This site on a cupin type-2 domain-containing protein from the Cyanobacteriota/Melainabacteria group posed a mixed chemical problem: nonpolar side chains lay across its strands and a neighbouring loop, with an arginine and acidic residues close beside them. Every structure and outcome here was computed rather than measured, and changes in binding reflect how a structure prediction model rated each mutant's interface.

Target sequence: MKRNVNYLLIAALCWTGLAAGAAAEPASVAAQRAAGPSAHQISQQIEYQAERPAKKVLFATPHYELILFAFDKGQNLPEHTEPFAAYVQLLEGEGILTLAGREIPLKAGEGFSLPADIPHGIKAPGRFKMLLLKQAGGH

Starting binder: SLEEEVKEQEFTPKQLAGVKKYFKNDPELYQELLKTAGLDVDSMSEEERYKVALAQYIREMMR

Co-folded model of the target and the binder:
Amino acid sequence: MKRNVNYLLIAALCWTGLAAGAAAEPASVAAQRAAGPSAHQISQQIEYQAERPAKKVLFATPHYELILFAFDKGQNLPEHTEPFAAYVQLLEGEGILTLAGREIPLKAGEGFSLPADIPHGIKAPGRFKMLLLKQAGGH
Amino acid sequence: SLEEEVKEQEFTPKQLAGVKKYFKNDPELYQELLKTAGLDVDSMSEEERYKVALAQYIREMMR
């Protein structure tokens, strides 16, 4: 009872504490998802807005910009030109790039290299979010 | 079909100018796109060849 009961009680508490410490194993799936960034969490960094497409610069250097966009339904952009190529990647939803009047439908996970000088635009038949990698400024 | 897509497309002057500028700056890409399109491009006008090259560019980028 004395020493042996104390060791059994301590061992039982240590085992119960290890089972509760198994609850202290890697954070729960929900906690890990809340704490760890992922590709779909990048899309959560921007919200759709009513007046015009939302834009957020995620990362910028003197040489390039990484920009997040959210297009709500009907938030089209007419074709325009840029002097340098850019890369677009759809993050969620489905959208349409236009390139000299040709329609290029993209869905989440798909990307497209926009060439320099050729007019391009956006059609948003439904809402979507995309990532843009472009050359920065007047360099 | 690619041939139908080319026939149905009309460039605005700004669109044609941009497509011309792009492919004139990369003539190797232009010729490769025309070659891989699988059409009789030698019988086409210059503007029709630019439409073929753009259509083929888009197809290659969607692969």
């Amino acid at each position: 009872m004395k020493r042996n009961v104390n060791y059994l009680l301590i061992a039982a508490l240590c085992w119960t504490g290890l089972a509760a410490g198994a609850a202290a194993e890697p954070a729960s799936v929900a906690a890990q998802r809340a704490a760890g960034p992922s590709a779909h969490q990048i899309s959560q960094q921007i919200e759709y807005q009513a007046e015009r497409p939302a834009k957020k610069v995620l990362f910028a250097t003197p040489h390039y910009e990484l920009i997040l966009f959210a297009f709500d339904k009907g938030q089209n952009l007419p074709e325009h030109t840029e002097p340098f190529a850019a890369y677009v990647q759809l993050l969620e939803g489905e959208g349409i790039l236009t390139l000299a009047g040709r329609e290029i439908p993209l869905k989440a996970g798909e990307g497209f290299s926009l060439p320099a000088d050729i007019p391009h635009g956006i059609k948003a038949p439904g809402r979507f979010k995309m990532l843009l990698l472009k050359q920065a400024g007047g360099h | 079909s690619l041939e139908e897509e080319v026939k149905e497309q009309e460039f605005t002057p700004k669109q044609l100018a941009g497509v011309k500028k792009y492919f004139k700056n990369d003539p190797e890409l232009y010729q490769e796109l025309l070659k891989t399109a699988g059409l009789d491009v030698d019988s086409m006008s210059e503007e029709e060849r630019y439409k073929v090259a753009l259509a083929q560019y888009i197809r290659e980028m969607m692969r």

In this first working design, binder helix 4 lay against the target's Leu99, Ile104 and Phe112. Helix 2 met the target loop from Pro115 to Pro119, while helix 1 and the loop after it reached the target's Ala100 and Arg102.

## Mutant 1: E4A

E4A left the ranking about the same and was not kept. Neither glutamate nor alanine at this helix 1 position made lasting contact with the target, so there was probably little to gain or lose.

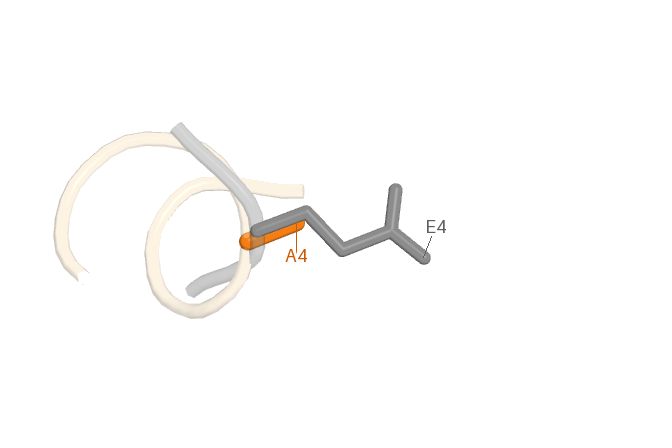
E4A, with the old side chain gray and the new one orange; target residues, blue in close-ups, are too distant to be drawn here. The close-ups each come from a single predicted structure, whose polar contacts are dashed; some don't hold up in repeat predictions, and the text doesn't count them.

## Mutant 2: G18A

G18A weakened the modelled interaction. Gly18, in binder helix 2, had only grazed the target's Asp117, Ile118 and Pro119, and the alanine mutant could not be placed reliably. Even a methyl group may have crowded the approach to that loop, and glycine stayed.

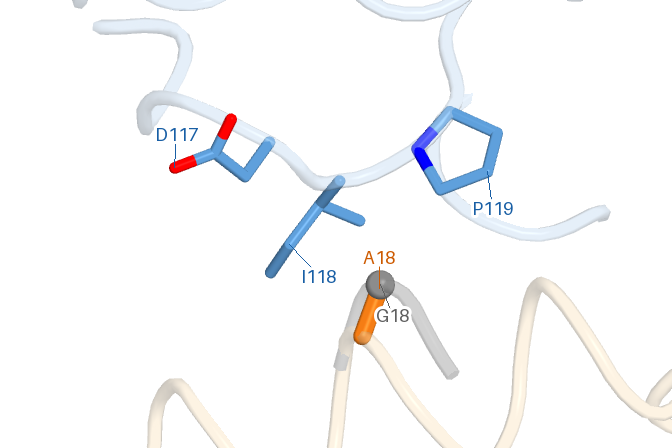
G18A beside target Asp117, Ile118 and Pro119.

## Mutant 3: E5D

With E5D, predicted binding was essentially unchanged, and the working design kept Glu5. This helix 1 glutamate formed a salt bridge with the target's Arg102. Aspartate preserved the bridge and also rested against the arginine, suggesting that either acid could reach it.

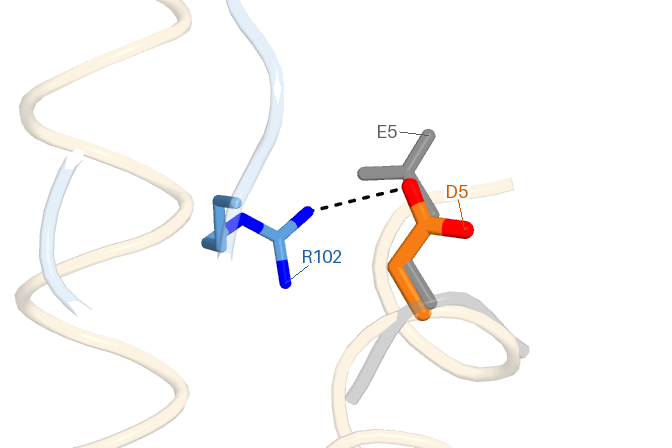
E5D with target Arg102.

## Mutant 4: E5Y

E5Y ranked lower and was dropped. Tyrosine removed the negative charge that had paired with target Arg102 and added a bulky ring. Either change could have mattered, but the prediction was too uncertain to show new contacts.

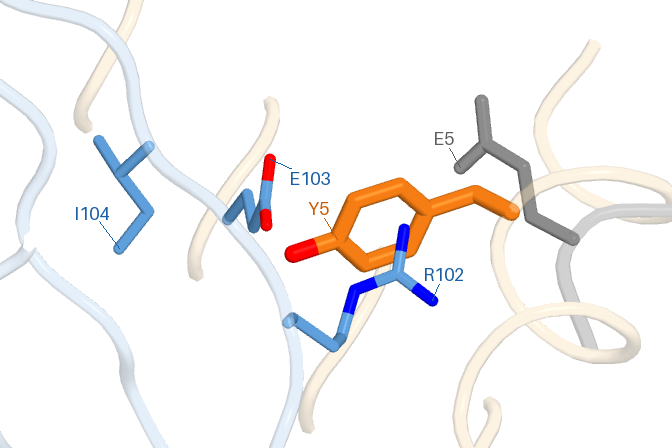
E5Y laid onto the earlier pose, near target Arg102, Glu103 and Ile104.

## Mutant 5: A55Y

A55Y gave a far poorer predicted binder. Ala55, in binder helix 4, had just brushed target Arg102, and no dependable arrangement emerged with tyrosine. The light contact may have marked a gap too small for a ring. Alanine remained.

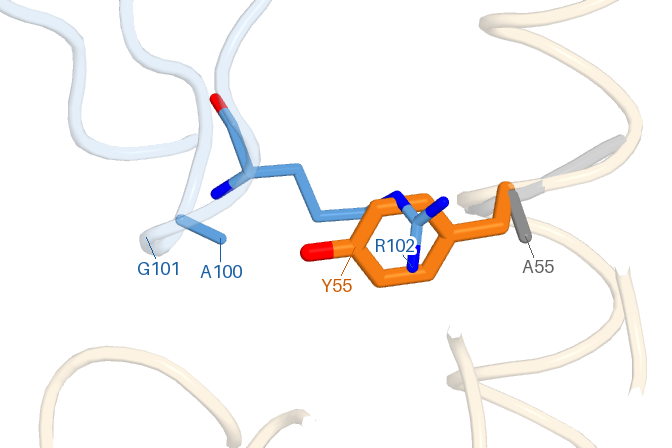
A55Y overlaid on the earlier pose, with target Ala100, Gly101 and Arg102.

## Mutant 6: Y22L

The modelled interaction got weaker with Y22L, which was set aside. From binder helix 2, Tyr22 had lain against the target's Pro115, Ala116 and Ile118. The mutant's placement was uncertain, but leucine plausibly lacked the broad, flat face that suits packing against proline.

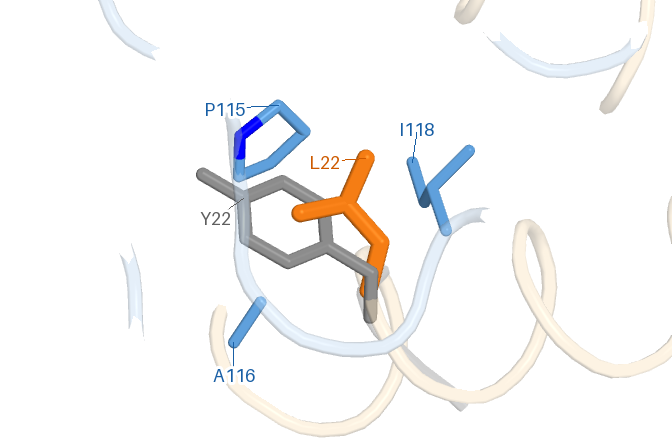
Y22L on the earlier pose, beside target Pro115, Ala116 and Ile118.

## Mutant 7: M62L

M62L ranked below the working design and was not adopted. Met62, in the binder's tail, had touched target Ile104, Leu106 and Phe112, whereas leucine yielded no trustworthy complex. Both are nonpolar, so leucine's shorter reach or branched shape may have been the difficulty.

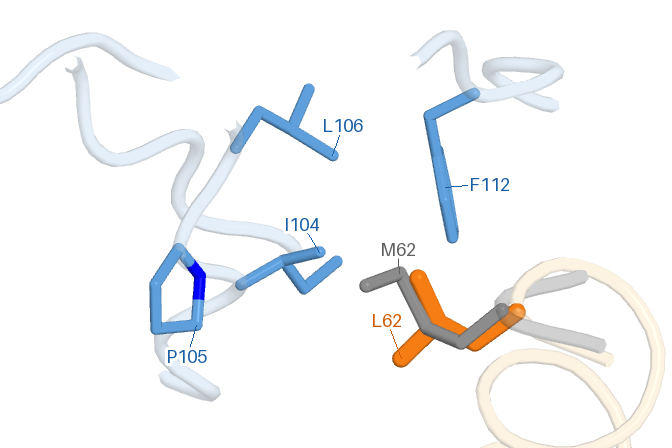
M62L with target Ile104, Pro105, Leu106 and Phe112.

## Mutant 8: Y22I

Y22I was a poorer predicted binder, so Tyr22 stayed. Its contacts with the target loop around Pro115 gave way to an ill-defined complex. Together with Y22L, this suggested that hydrophobicity alone could not replace tyrosine's size and shape.

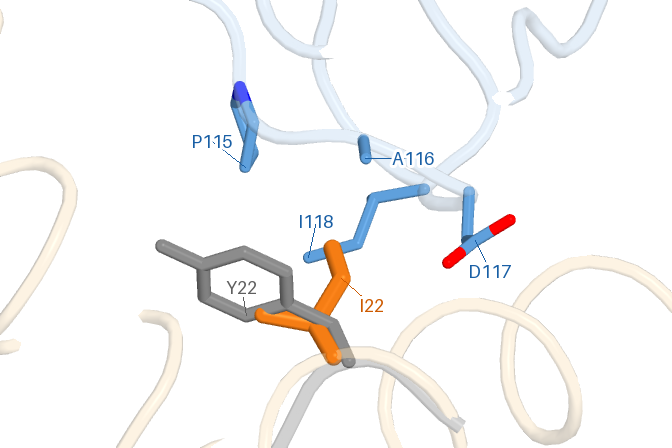
Y22I superimposed on the earlier pose, with target Pro115 through Ile118.

## Mutant 9: Q9R

Q9R lowered the ranking and was discarded. Gln9, in the loop after binder helix 1, had leaned on target Arg102 and hydrogen-bonded to both it and the Ala100 backbone. The new contacts could not be established, although repulsion between the two arginines was a plausible cause.

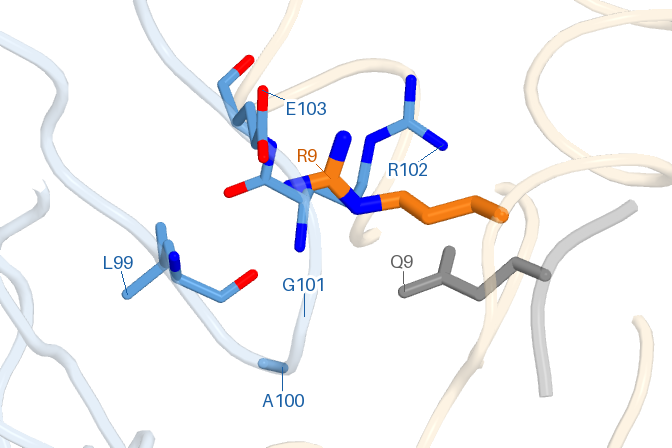
Q9R laid onto the earlier pose, alongside target Leu99 through Glu103.

## Mutant 10: Y57D

Predicted binding weakened with Y57D, and tyrosine was retained. Tyr57, in binder helix 4, had covered target Leu99, Phe112 and Pro115 while hydrogen-bonding to the Ser113 backbone. The mutant had no clear binding position, perhaps because a short, charged side chain is costly to bury on a nonpolar patch.

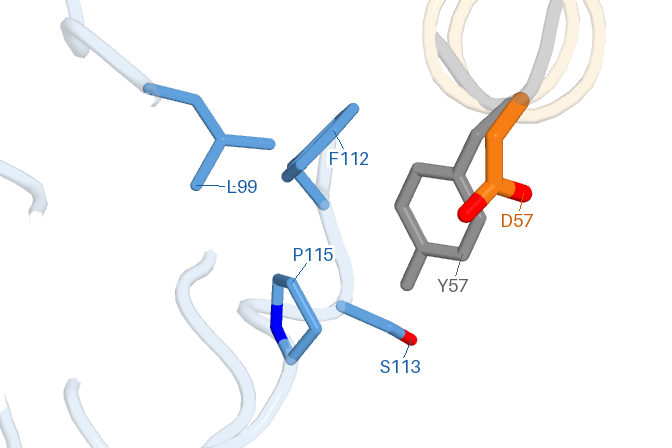
Y57D on the earlier pose, with target Leu99, Phe112, Ser113 and Pro115.

## Mutant 11: F11Y

F11Y made a poorer predicted binder and went no further. The binder's loop residue Phe11 had rested on target Ala100, and the tyrosine version could not be positioned with confidence. The added hydroxyl may have lacked room or a polar partner.

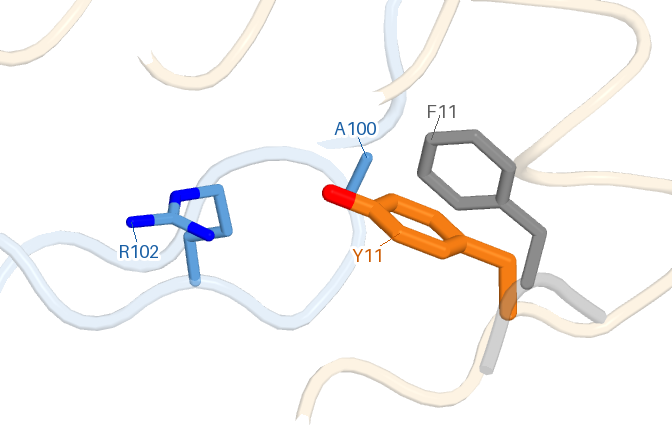
F11Y overlaid on the earlier pose, near target Ala100 and Arg102.

## Mutant 12: G18Y

G18Y ranked far lower, leaving the starting sequence as the working design. Glycine had skimmed target Asp117, Ile118 and Pro119, while tyrosine left the complex unresolved. A larger loss than with alanine fitted the idea that helix 2 had almost no spare room here.

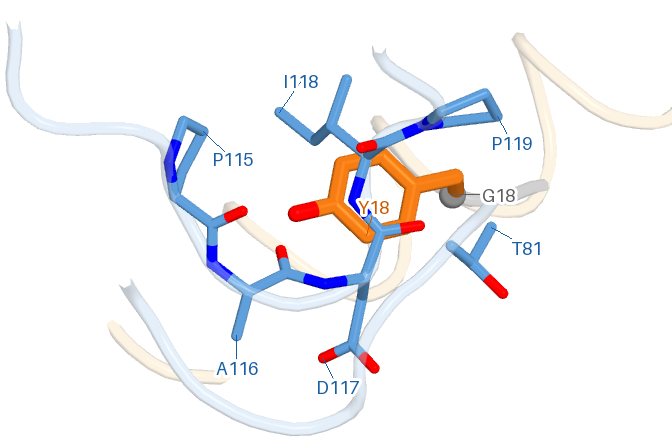
G18Y on the earlier pose, with target Thr81 and Pro115 through Pro119.

## Mutant 13: Q9F

Q9F made the modelled interaction much stronger and entered the working design. Glutamine's hydrogen bonds to target Ala100 and Arg102 disappeared, and phenylalanine packed against Gly101 and Arg102. Elsewhere, binder Ile58 lost contact with target Phe112. Aromatic faces pair well with arginine and are cheaper to remove from water than amides, which may have outweighed those losses.

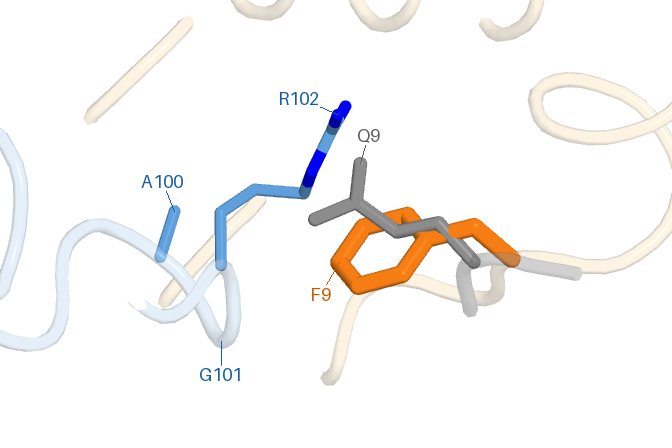
Q9F beside target Ala100, Gly101 and Arg102.

## Mutant 14: M62R

Added to Q9F, M62R produced a far better predicted binder and was carried forward. In the working design, Met62 had lain against target Ile104 and Phe112. Arginine instead hydrogen-bonded to the backbone of target Pro105, a bond probably enabled by its long, flexible chain and polar tip.

Other shifts may have contributed. Binder Glu5 gained a backbone hydrogen bond to target Arg102, and binder Gln15 met target Pro119. Meanwhile, the binder's Phe9 lost contact with target Gly101, as did its Leu54 and Tyr57 with target Leu99.

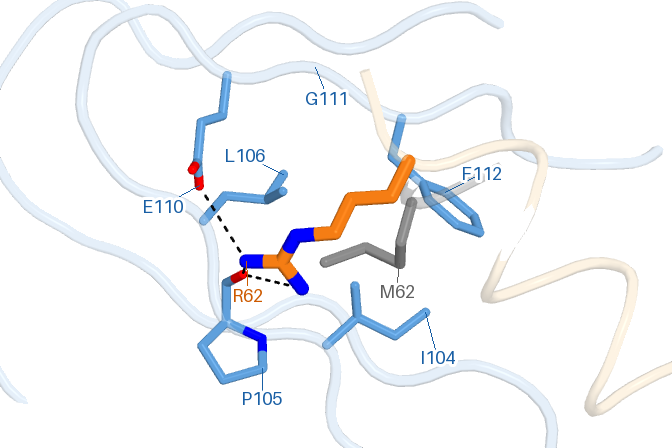
M62R among target residues including Ile104, Pro105, Glu110 and Phe112.

## Mutant 15: R63N

R63N ranked about level with the working design and was not taken up. The binder's terminal arginine had no persistent target contact, whereas asparagine formed a backbone-to-backbone hydrogen bond with target Gly111. The contacts did not explain why this extra bond brought no clear benefit.

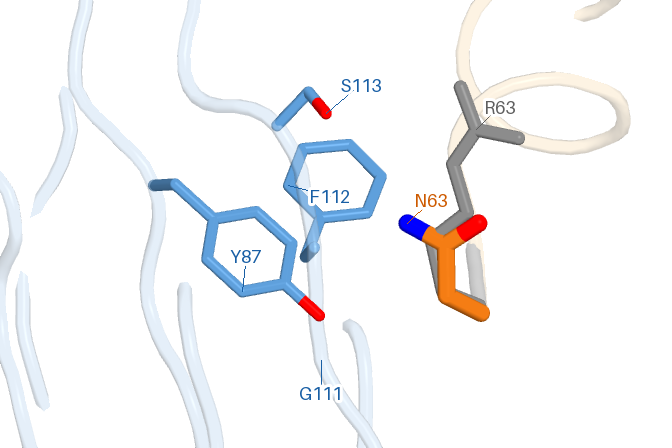
R63N with target Tyr87, Gly111, Phe112 and Ser113.

## Mutant 16: K21H

K21H weakened the modelled interaction sharply, so Lys21 stayed in binder helix 2. Histidine still touched target Asp117 but lost lysine's salt bridge to it. Being shorter and mostly neutral, it was probably a poor partner for that acid.

Elsewhere, binder Glu5 exchanged its backbone hydrogen bond to target Arg102 for a salt bridge. The binder's Phe9 and Leu54 regained target Gly101 and Leu99, respectively, while its Gln15 and Tyr22 lost target Pro119 and Ala116, consistent with helix 2 fitting the loop less closely.

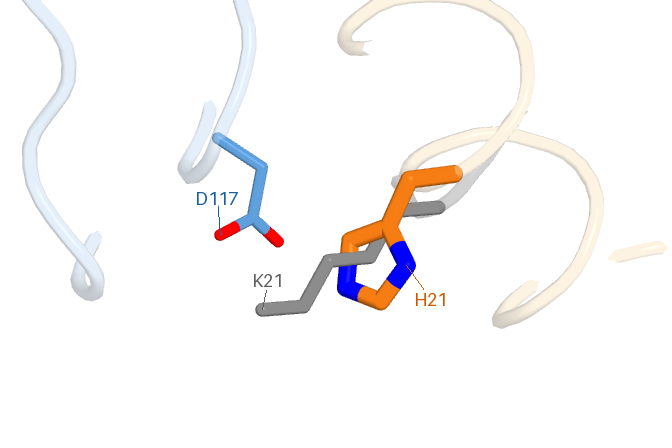
K21H beside target Asp117.

## Mutant 17: F9L

F9L ranked lower, and Phe9 was kept. Leucine still packed against target Arg102, binder Glu5 recovered its salt bridge to that residue, and binder Leu54 and Tyr57 again met target Leu99. The decline despite these gains suggested that an aromatic face suited the arginine better than an aliphatic group did.

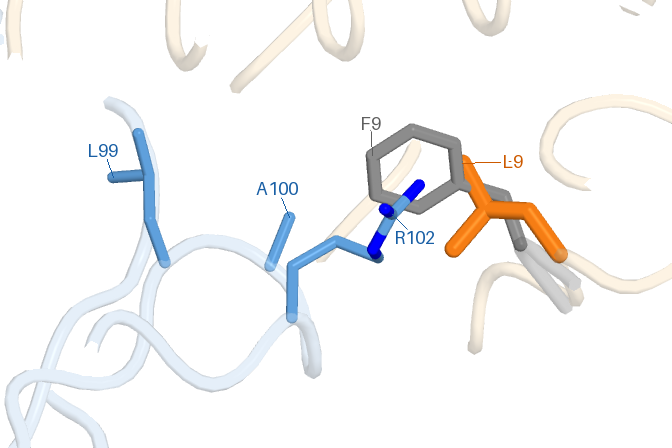
F9L with target Leu99, Ala100 and Arg102.

## The resulting design

The best design combined Q9F and M62R. It ranked far higher than the start, and its interface was predicted with confidence.

Final binder: SLEEEVKEFEFTPKQLAGVKKYFKNDPELYQELLKTAGLDVDSMSEEERYKVALAQYIREMRR

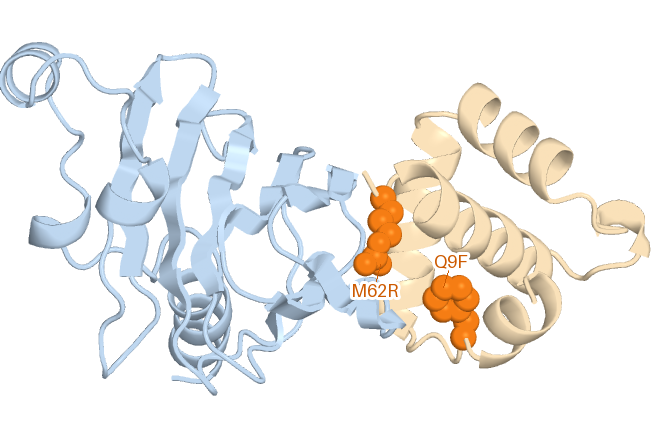
The whole final complex, with the target pale blue, the binder pale orange and the side chains that differ from the start as orange spheres.

The predictions favored a nonpolar centre, with binder Tyr57, Ile58 and Met61 around target Phe112, although only Tyr57 among these was tested. They also favored aromatic side chains at other binder positions: Phe9 against target Arg102, Phe11 on Ala100 and Tyr22 on the Pro115 loop. The preferred polar partners were long and basic, with binder Lys21 pairing with target Asp117 and binder Arg62 reaching the target's Pro105 backbone. Either acid served at binder position 5, and the mutations at 4 and 63 made little difference.

The predictions argued for keeping the binder's Gly18 and Ala55 small. They disfavored branched aliphatic replacements at 9, 22 and 62, arginine at 9, tyrosine at 5 or 11, histidine at 21 and aspartate at 57.